Biochemist: A lone phenylalanine, wedged in a run of glutamates, marks this site on an acyl carrier protein from Bdellovibrionota.

The target sequence is: MVQEELISKINVTLSEEFELPIEKLTSEAHLVDDLGLDSLDAVDMLVHIEDELGMKLDVEKVQHARTLGDIYKLIGEVSSDSN

The starting antibody Fv is: VH: QVQLVQSGAEVKKPGSSVKVSCKASGYTFTSYRMHWVRQAPGQGLEWIGYILLVLDLTEYNQKFKDKATITADESTNTAYMELSSLRSEDTAVYYCARLGGRSAYWGQGTLVTVSS VL: DIQMTQSPSTLSASVGDRVTITCSASSSVKFLHWYQQKPGKAPKLLIYTASRLASGVPARFSGSGSGTEFTLTISSLQPDDFATYYCHQSSRHSQTFGQGTKVEVK

A model of the two together, with the target as the first chain:
Amino acid sequence: MVQEELISKINVTLSEEFELPIEKLTSEAHLVDDLGLDSLDAVDMLVHIEDELGMKLDVEKVQHARTLGDIYKLIGEVSSDSN
Amino acid sequence: QVQLVQSGAEVKKPGSSVKVSCKASGYTFTSYRMHWVRQAPGQGLEWIGYILLVLDLTEYNQKFKDKATITADESTNTAYMELSSLRSEDTAVYYCARLGGRSAYWGQGTLVTVSS
Amino acid sequence: DIQMTQSPSTLSASVGDRVTITCSASSSVKFLHWYQQKPGKAPKLLIYTASRLASGVPARFSGSGSGTEFTLTISSLQPDDFATYYCHQSSRHSQTFGQGTKVEVK
Repeated sequence: MVQEELISKINVTLSEEFELPIEKLTSEAHLVDDLGLDSLDAVDMLVHIEDELGMKLDVEKVQHARTLGDIYKLIGEVSSDSN
Repeated sequence: QVQLVQSGAEVKKPGSSVKVSCKASGYTFTSYRMHWVRQAPGQGLEWIGYILLVLDLTEYNQKFKDKATITADESTNTAYMELSSLRSEDTAVYYCARLGGRSAYWGQGTLVTVSS
Repeated sequence: DIQMTQSPSTLSASVGDRVTITCSASSSVKFLHWYQQKPGKAPKLLIYTASRLASGVPARFSGSGSGTEFTLTISSLQPDDFATYYCHQSSRHSQTFGQGTKVEVK
């Protein structure tokens, strides 16, 4: 799965599930400061991304992510390993 | 400010087809799934399928795969659902909906009546 | 396909009653939602992801459950709450509604 497709699926998931404008979803966006996602949202985000992509993510690594780019990187690592 | 406005009620004969429209406003149309759901008189809700333009995806409930065709026109922010080979059992209110985790937005519904 | 069965199908209640509606799934469900629908109106989202209250929904509504068993509770029924309630499971590939529970005046 190409990196662009992964990013698109993540961004659609966030837009739909958290009512986030797609234009705010950039690698540089801070999950808390720019997107308003708290620690409960991080758990919810994990479950939704896992459902959309059919993969399992490390809860602790997701909770330590600070930017959306950190999430993209984590998913890219898991996708590489699984395939 | 999200709004979904559907086309008006239709009366159709068995064997014909109908195309229901759903015009969206107040959000980036291509970035959200647009679902179609029907409700026969006195019955529950039944999911038909969705379209998601940004990923070029269309998914259907298996029951409706040969009955419904879901399309969209991004230049007019309008989704469509066409039903073919109509039967009296297809009489229902048809809804378009944007469904998400923490919010849901529904059109007003379009009554399609199929009678001989 | 996941099948969703609500209980009861119809419930007669009075204002002030505690109302409990259950939803049973044929297999484990990740995302379960509750909707309220009044005659001639589109459904309205009440509860998302089993227990989270949707915006503008009164605090007397609550949801609980996981896996295959879910509950919607109205702590003190109000006149505005006489309606039909649906549970709804969602996933990327599937959307399934329960058959509905009509809450009507006793």

How should I read the mutants?

Structural biologist: The structures and binding effects, however believable, are computed rather than measured. Numbering is sequential along each chain. Antibody residues carry VH or VL, and the rest are the target's.

Biochemist: What does VH S31→T + VH R33→Y do in CDR-H1?

Structural biologist: The predicted effect is strongly negative. In the starting design, VH S31 rests against I22, while VH R33 forms salt bridges with E16 and E52 and a backbone hydrogen bond to E16. The mutant has no reliable pose. Losing the charge between two glutamates may be responsible, but neither mutation is isolated.

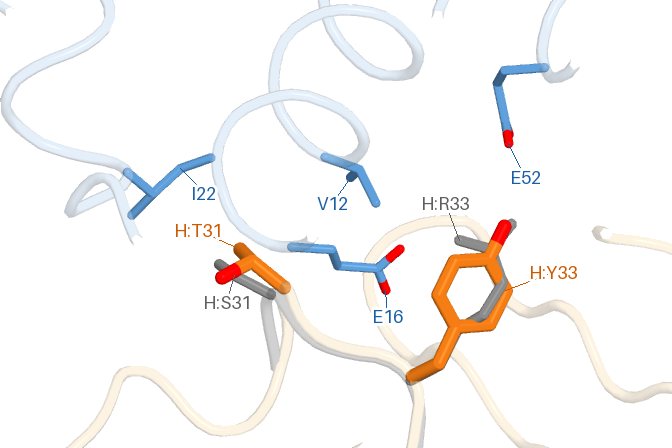
VH S31→T + VH R33→Y overlaid on the earlier pose, with old side chains gray, new ones orange, and target V12, E16, I22 and E52 blue. Each close-up shows one of several predicted models, with close polar atoms joined by dashes; the text goes by what most predictions agree on, which may be fewer bonds.

Biochemist: And VH R33→N + VL R52→E?

Structural biologist: Strongly negative too, by prediction, with no dependable placement. Asparagine cannot replace the VH R33 salt bridges. In CDR-L2, VL R52 pairs with D41 and D44, which would probably repel a glutamate.

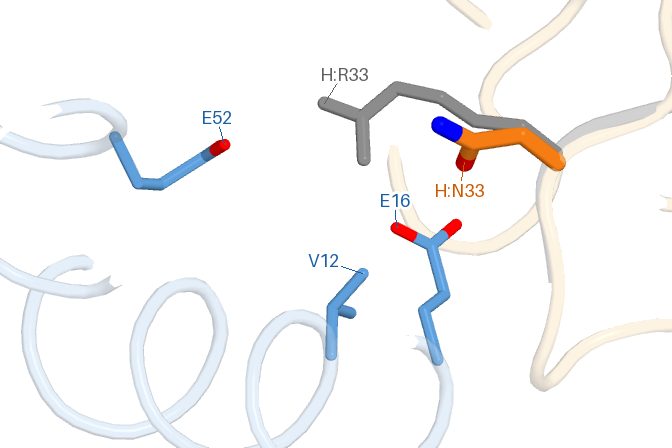
VH R33→N overlaid on the earlier pose, near V12, E16 and E52.

Biochemist: What about VH R102→Y + VH Y105→H in CDR-H3?

Structural biologist: That has a large negative predicted effect. Beforehand, VH R102 lies against the phenylalanine, F18, and pairs with D41, while VH Y105 hydrogen-bonds to E19. The mutant's position is too uncertain to say what survives.

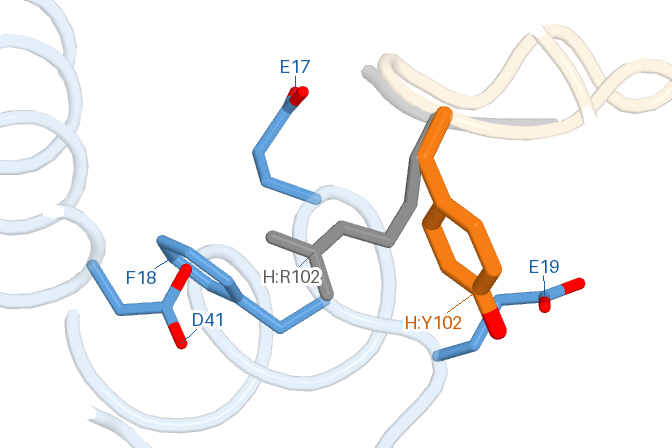
VH R102→Y overlaid on the earlier pose, near F18, E19 and D41.

Biochemist: How does VH L52→I + VL K30→L fare?

Structural biologist: The predicted effect is positive, and both mutations enter the best design so far. In CDR-H2, VH I52 keeps leucine's contact with V12. In CDR-L1, VL K30 only grazes D51, and its replacement makes no lasting contact. Elsewhere, VH L55 gains packing against S8, while VH R98 loses its salt bridge to E19. These contacts do not clearly explain the gain.

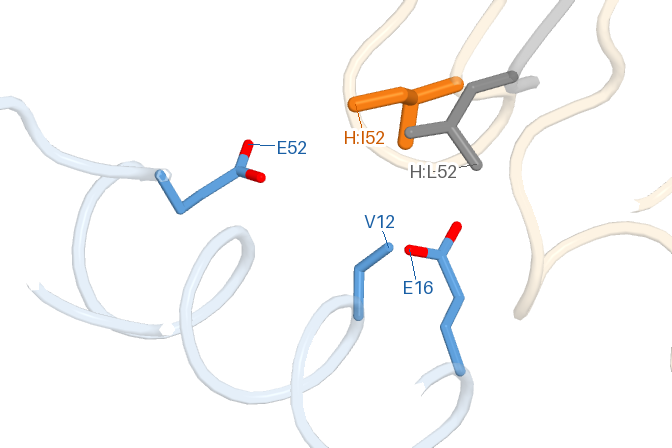
VH L52→I with V12, E16 and E52.

Biochemist: From there, what does VH S31→A + VL R92→P do?

Structural biologist: Its predicted effect is sharply negative, and no convincing pose emerges. VH S31 only brushes the target here, but VL R92 in CDR-L3 forms salt bridges with E16, E17 and E52, plus a backbone hydrogen bond to D51. Proline removes the charge and may distort the loop.

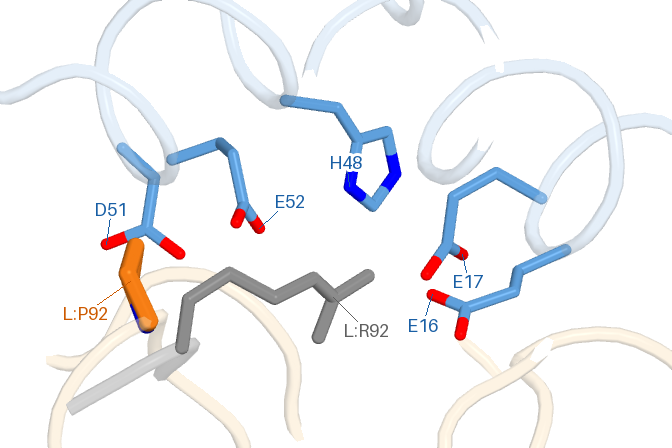
VL R92→P overlaid on the earlier pose, near E16, E17, D51 and E52.

Biochemist: And VH Y32→L + VH G100→A?

Structural biologist: The prediction is heavily negative, with the pose unresolved. VH Y32 lies against S15 and E16, and VH G100 skims E16 and E17. Leucine may fit less well than the flat ring, or alanine may crowd CDR-H3.

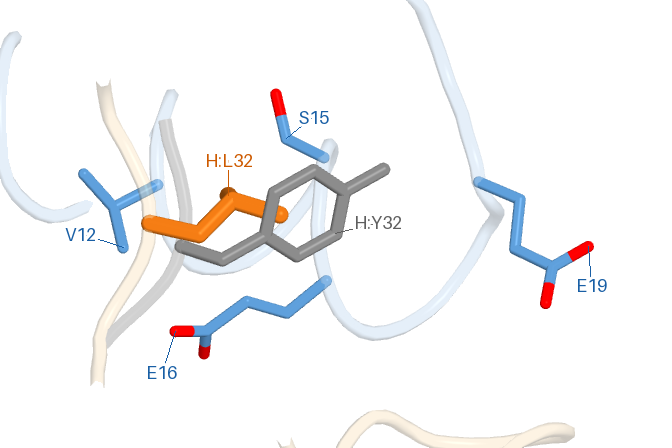
VH Y32→L overlaid on the earlier pose, near S15 and E16.

Biochemist: What happens with VH I52→Y + VL R92→S?

Structural biologist: A large negative effect is predicted, without a credible complex. Tyrosine may be too bulky where VH I52 meets V12, and serine has neither the reach nor the charge that VL R92 offers the glutamates.

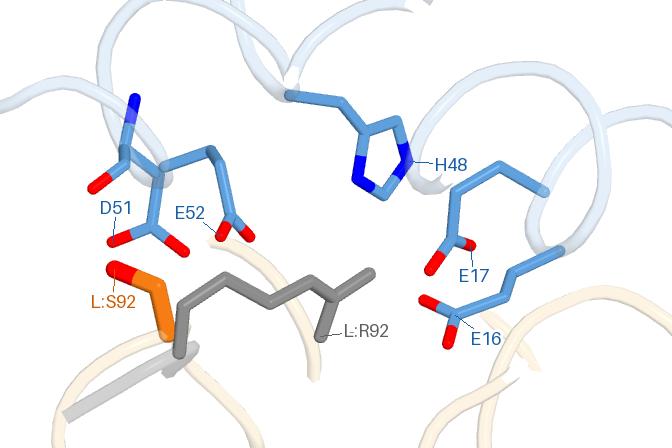
VL R92→S overlaid on the earlier pose, near E16, E17, D51 and E52.

Biochemist: How about VH R102→N + VL L30→V?

Structural biologist: The predicted effect is very negative, and the placement is uncertain. VL L30 has no stable contact to lose, so the VH R102 salt bridge to D41 is the likelier loss to matter.

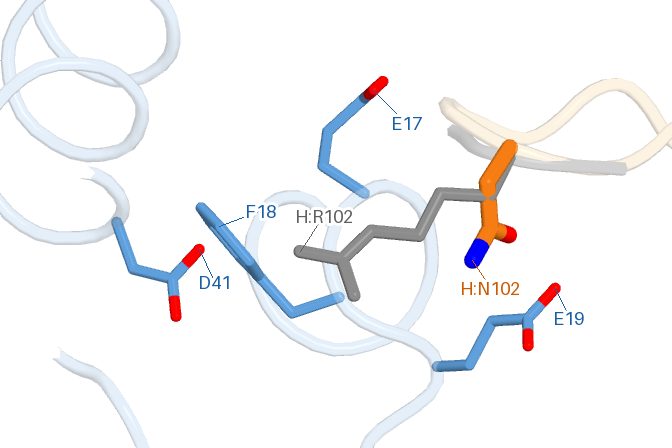
VH R102→N overlaid on the earlier pose, near F18 and D41.

Biochemist: And VH R33→N + VL F31→L?

Structural biologist: This pair is predicted to be strongly negative, with no trustworthy pose. It removes the charge facing E16 and E52, along with the CDR-L1 ring that covers V47, H48 and D51. Either loss could contribute.

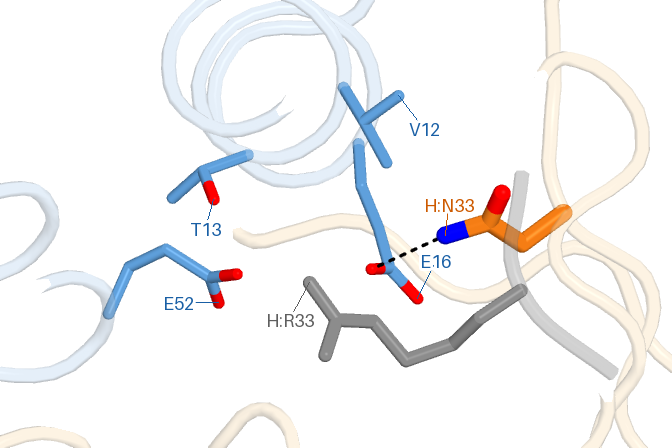
VH R33→N with V12, T13, E16 and E52.

Biochemist: What comes of VH Y32→G + VH S103→N?

Structural biologist: A large negative predicted effect, and no settled pose. Glycine strips away the ring lying on S15 and E16, while the longer asparagine may not reproduce the hydrogen bond from VH S103 to E19.

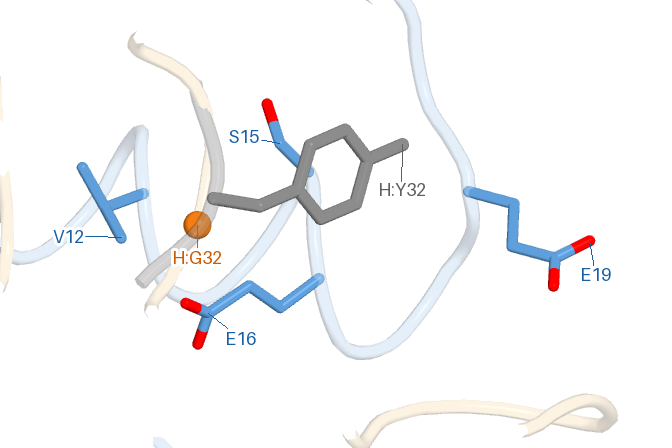
VH Y32→G overlaid on the earlier pose, near S15, E16 and E19.

Biochemist: What about VL F31→I + VL R52→Y?

Structural biologist: The predicted effect is negative. VL I31 still meets V47, H48 and D51, and VH R102 picks up contact with F18. But the VL R52 salt bridge to D44 disappears, and tyrosine finds no consistent partner. That suggests the charge matters, although isoleucine may also contribute.

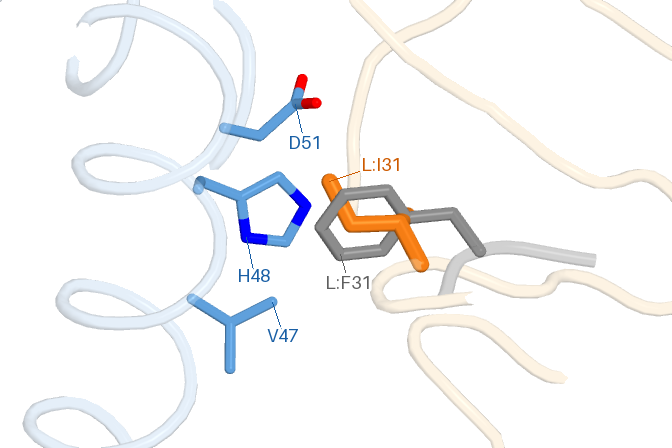
VL F31→I with V47, H48 and D51.

Biochemist: And VH G101→S + VH S103→A in CDR-H3?

Structural biologist: Here the predicted effect is positive, and both join the best design so far. VH S101 keeps glycine's backbone hydrogen bond to E17, packs against that residue, and adds hydrogen bonds to E17 and H48. VH A103 trades a hydrogen bond to E19 for packing. Meanwhile, VH R98 regains its salt bridge with E19, and VH R102 settles against F18. A small hydroxyl reaching two polar partners plausibly helps, though the gain belongs to the pair.

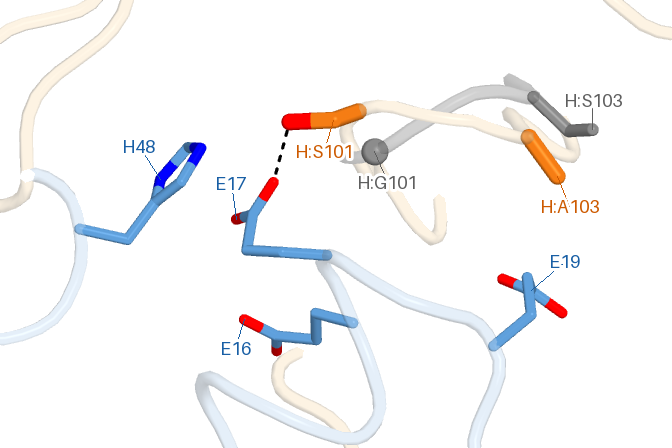
VH G101→S + VH S103→A with E17, E19 and H48.

Biochemist: On that background, how does VH R33→Y + VL F31→Q do?

Structural biologist: It comes out negative in the prediction. VH Y33 keeps the backbone bond and packing at E16, but a hydrogen bond to E52 replaces the salt bridges. VL Q31 holds V47 and H48 while losing D51. New hydrogen bonds from VH Y32 to S15 and VH Y105 to E19 apparently do not compensate.

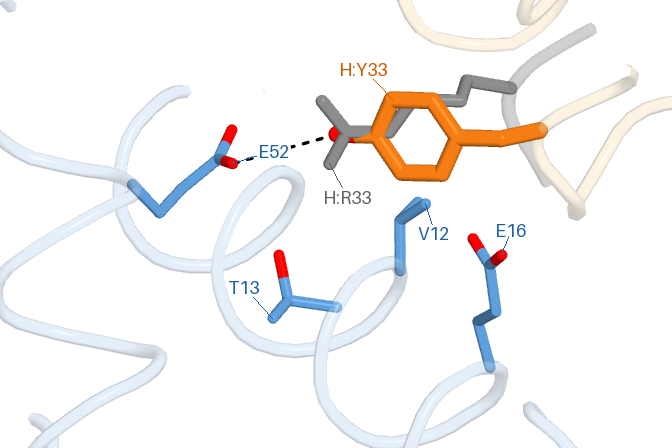
VH R33→Y with V12, T13, E16 and E52.

Biochemist: What of VH R102→L + VL R92→Y?

Structural biologist: The predicted effect is steeply negative, leaving no reliable pose. In the best design so far, VH R102 bonds to the E17 backbone, touches F18 and pairs with D41, while VL R92 bonds to the backbones of D51 and E52. Neutral replacements probably suit this acidic surface poorly.

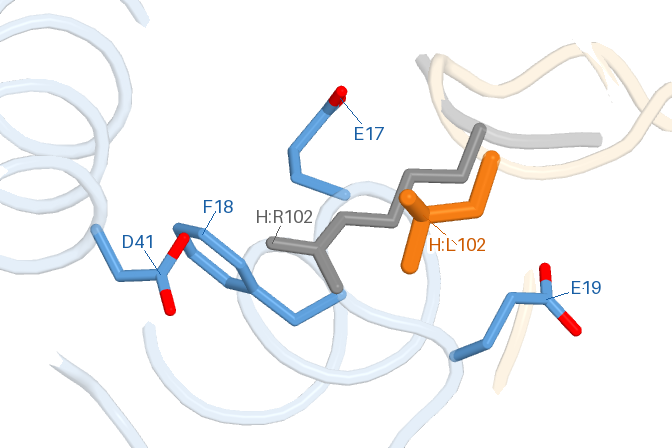
VH R102→L overlaid on the earlier pose, near E17, F18 and D41.

Biochemist: And VH S31→W + VL R52→K?

Structural biologist: A positive effect is predicted, and both are kept. Where serine meets I22, VH W31 spreads across N11, V12 and I22. VL K52 preserves the salt bridge to D44. The broad ring is the likelier source of the gain, though no mutant separates the two.

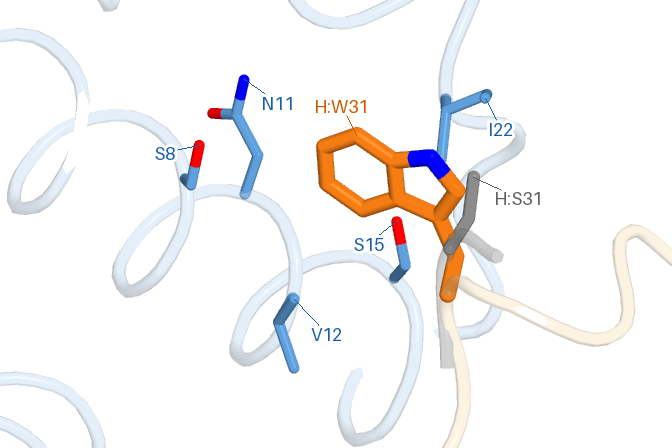
VH S31→W with N11, V12 and I22.

Biochemist: Which design is best overall?

Structural biologist: The one carrying VH S31→W + VH L52→I + VH G101→S + VH S103→A + VL K30→L + VL R52→K. Against the start, the predicted effect is strongly positive, and the interface is modelled with confidence.

Its sequence is: VH: QVQLVQSGAEVKKPGSSVKVSCKASGYTFTWYRMHWVRQAPGQGLEWIGYIILVLDLTEYNQKFKDKATITADESTNTAYMELSSLRSEDTAVYYCARLGSRAAYWGQGTLVTVSS VL: DIQMTQSPSTLSASVGDRVTITCSASSSVLFLHWYQQKPGKAPKLLIYTASKLASGVPARFSGSGSGTEFTLTISSLQPDDFATYYCHQSSRHSQTFGQGTKVEVK

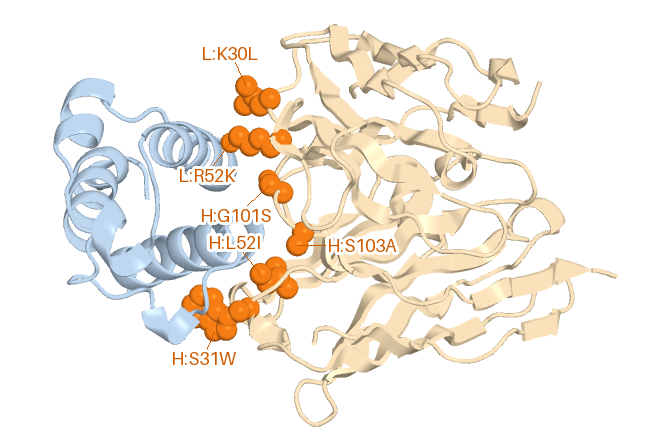
The final complex, with the target pale blue, the antibody pale orange and the changed side chains as orange spheres.

Biochemist: So what does this target want from a binder?

Structural biologist: The predictions favor positive charges facing its acids: VH R33 at E16 and E52, VH R98 at E19, VH R102 at D41, VL R92 beside D51 and E52, and lysine or arginine at VL 52 for D44. They also favor rings against the helices, namely VH W31, VH Y32 and VL F31, with aliphatic VH I52 and VH L55 over V12. Small residues suit CDR-H3, with VH S101 bonding to E17 and H48 and VH A103 touching E19.

Since every mutant pairs two mutations, single-position preferences remain inferences. Still, the predictions argue against neutralizing or reversing the charges at VH 33, VH 102, VL 52 and VL 92, and against giving up the rings at VH 32 and VL 31.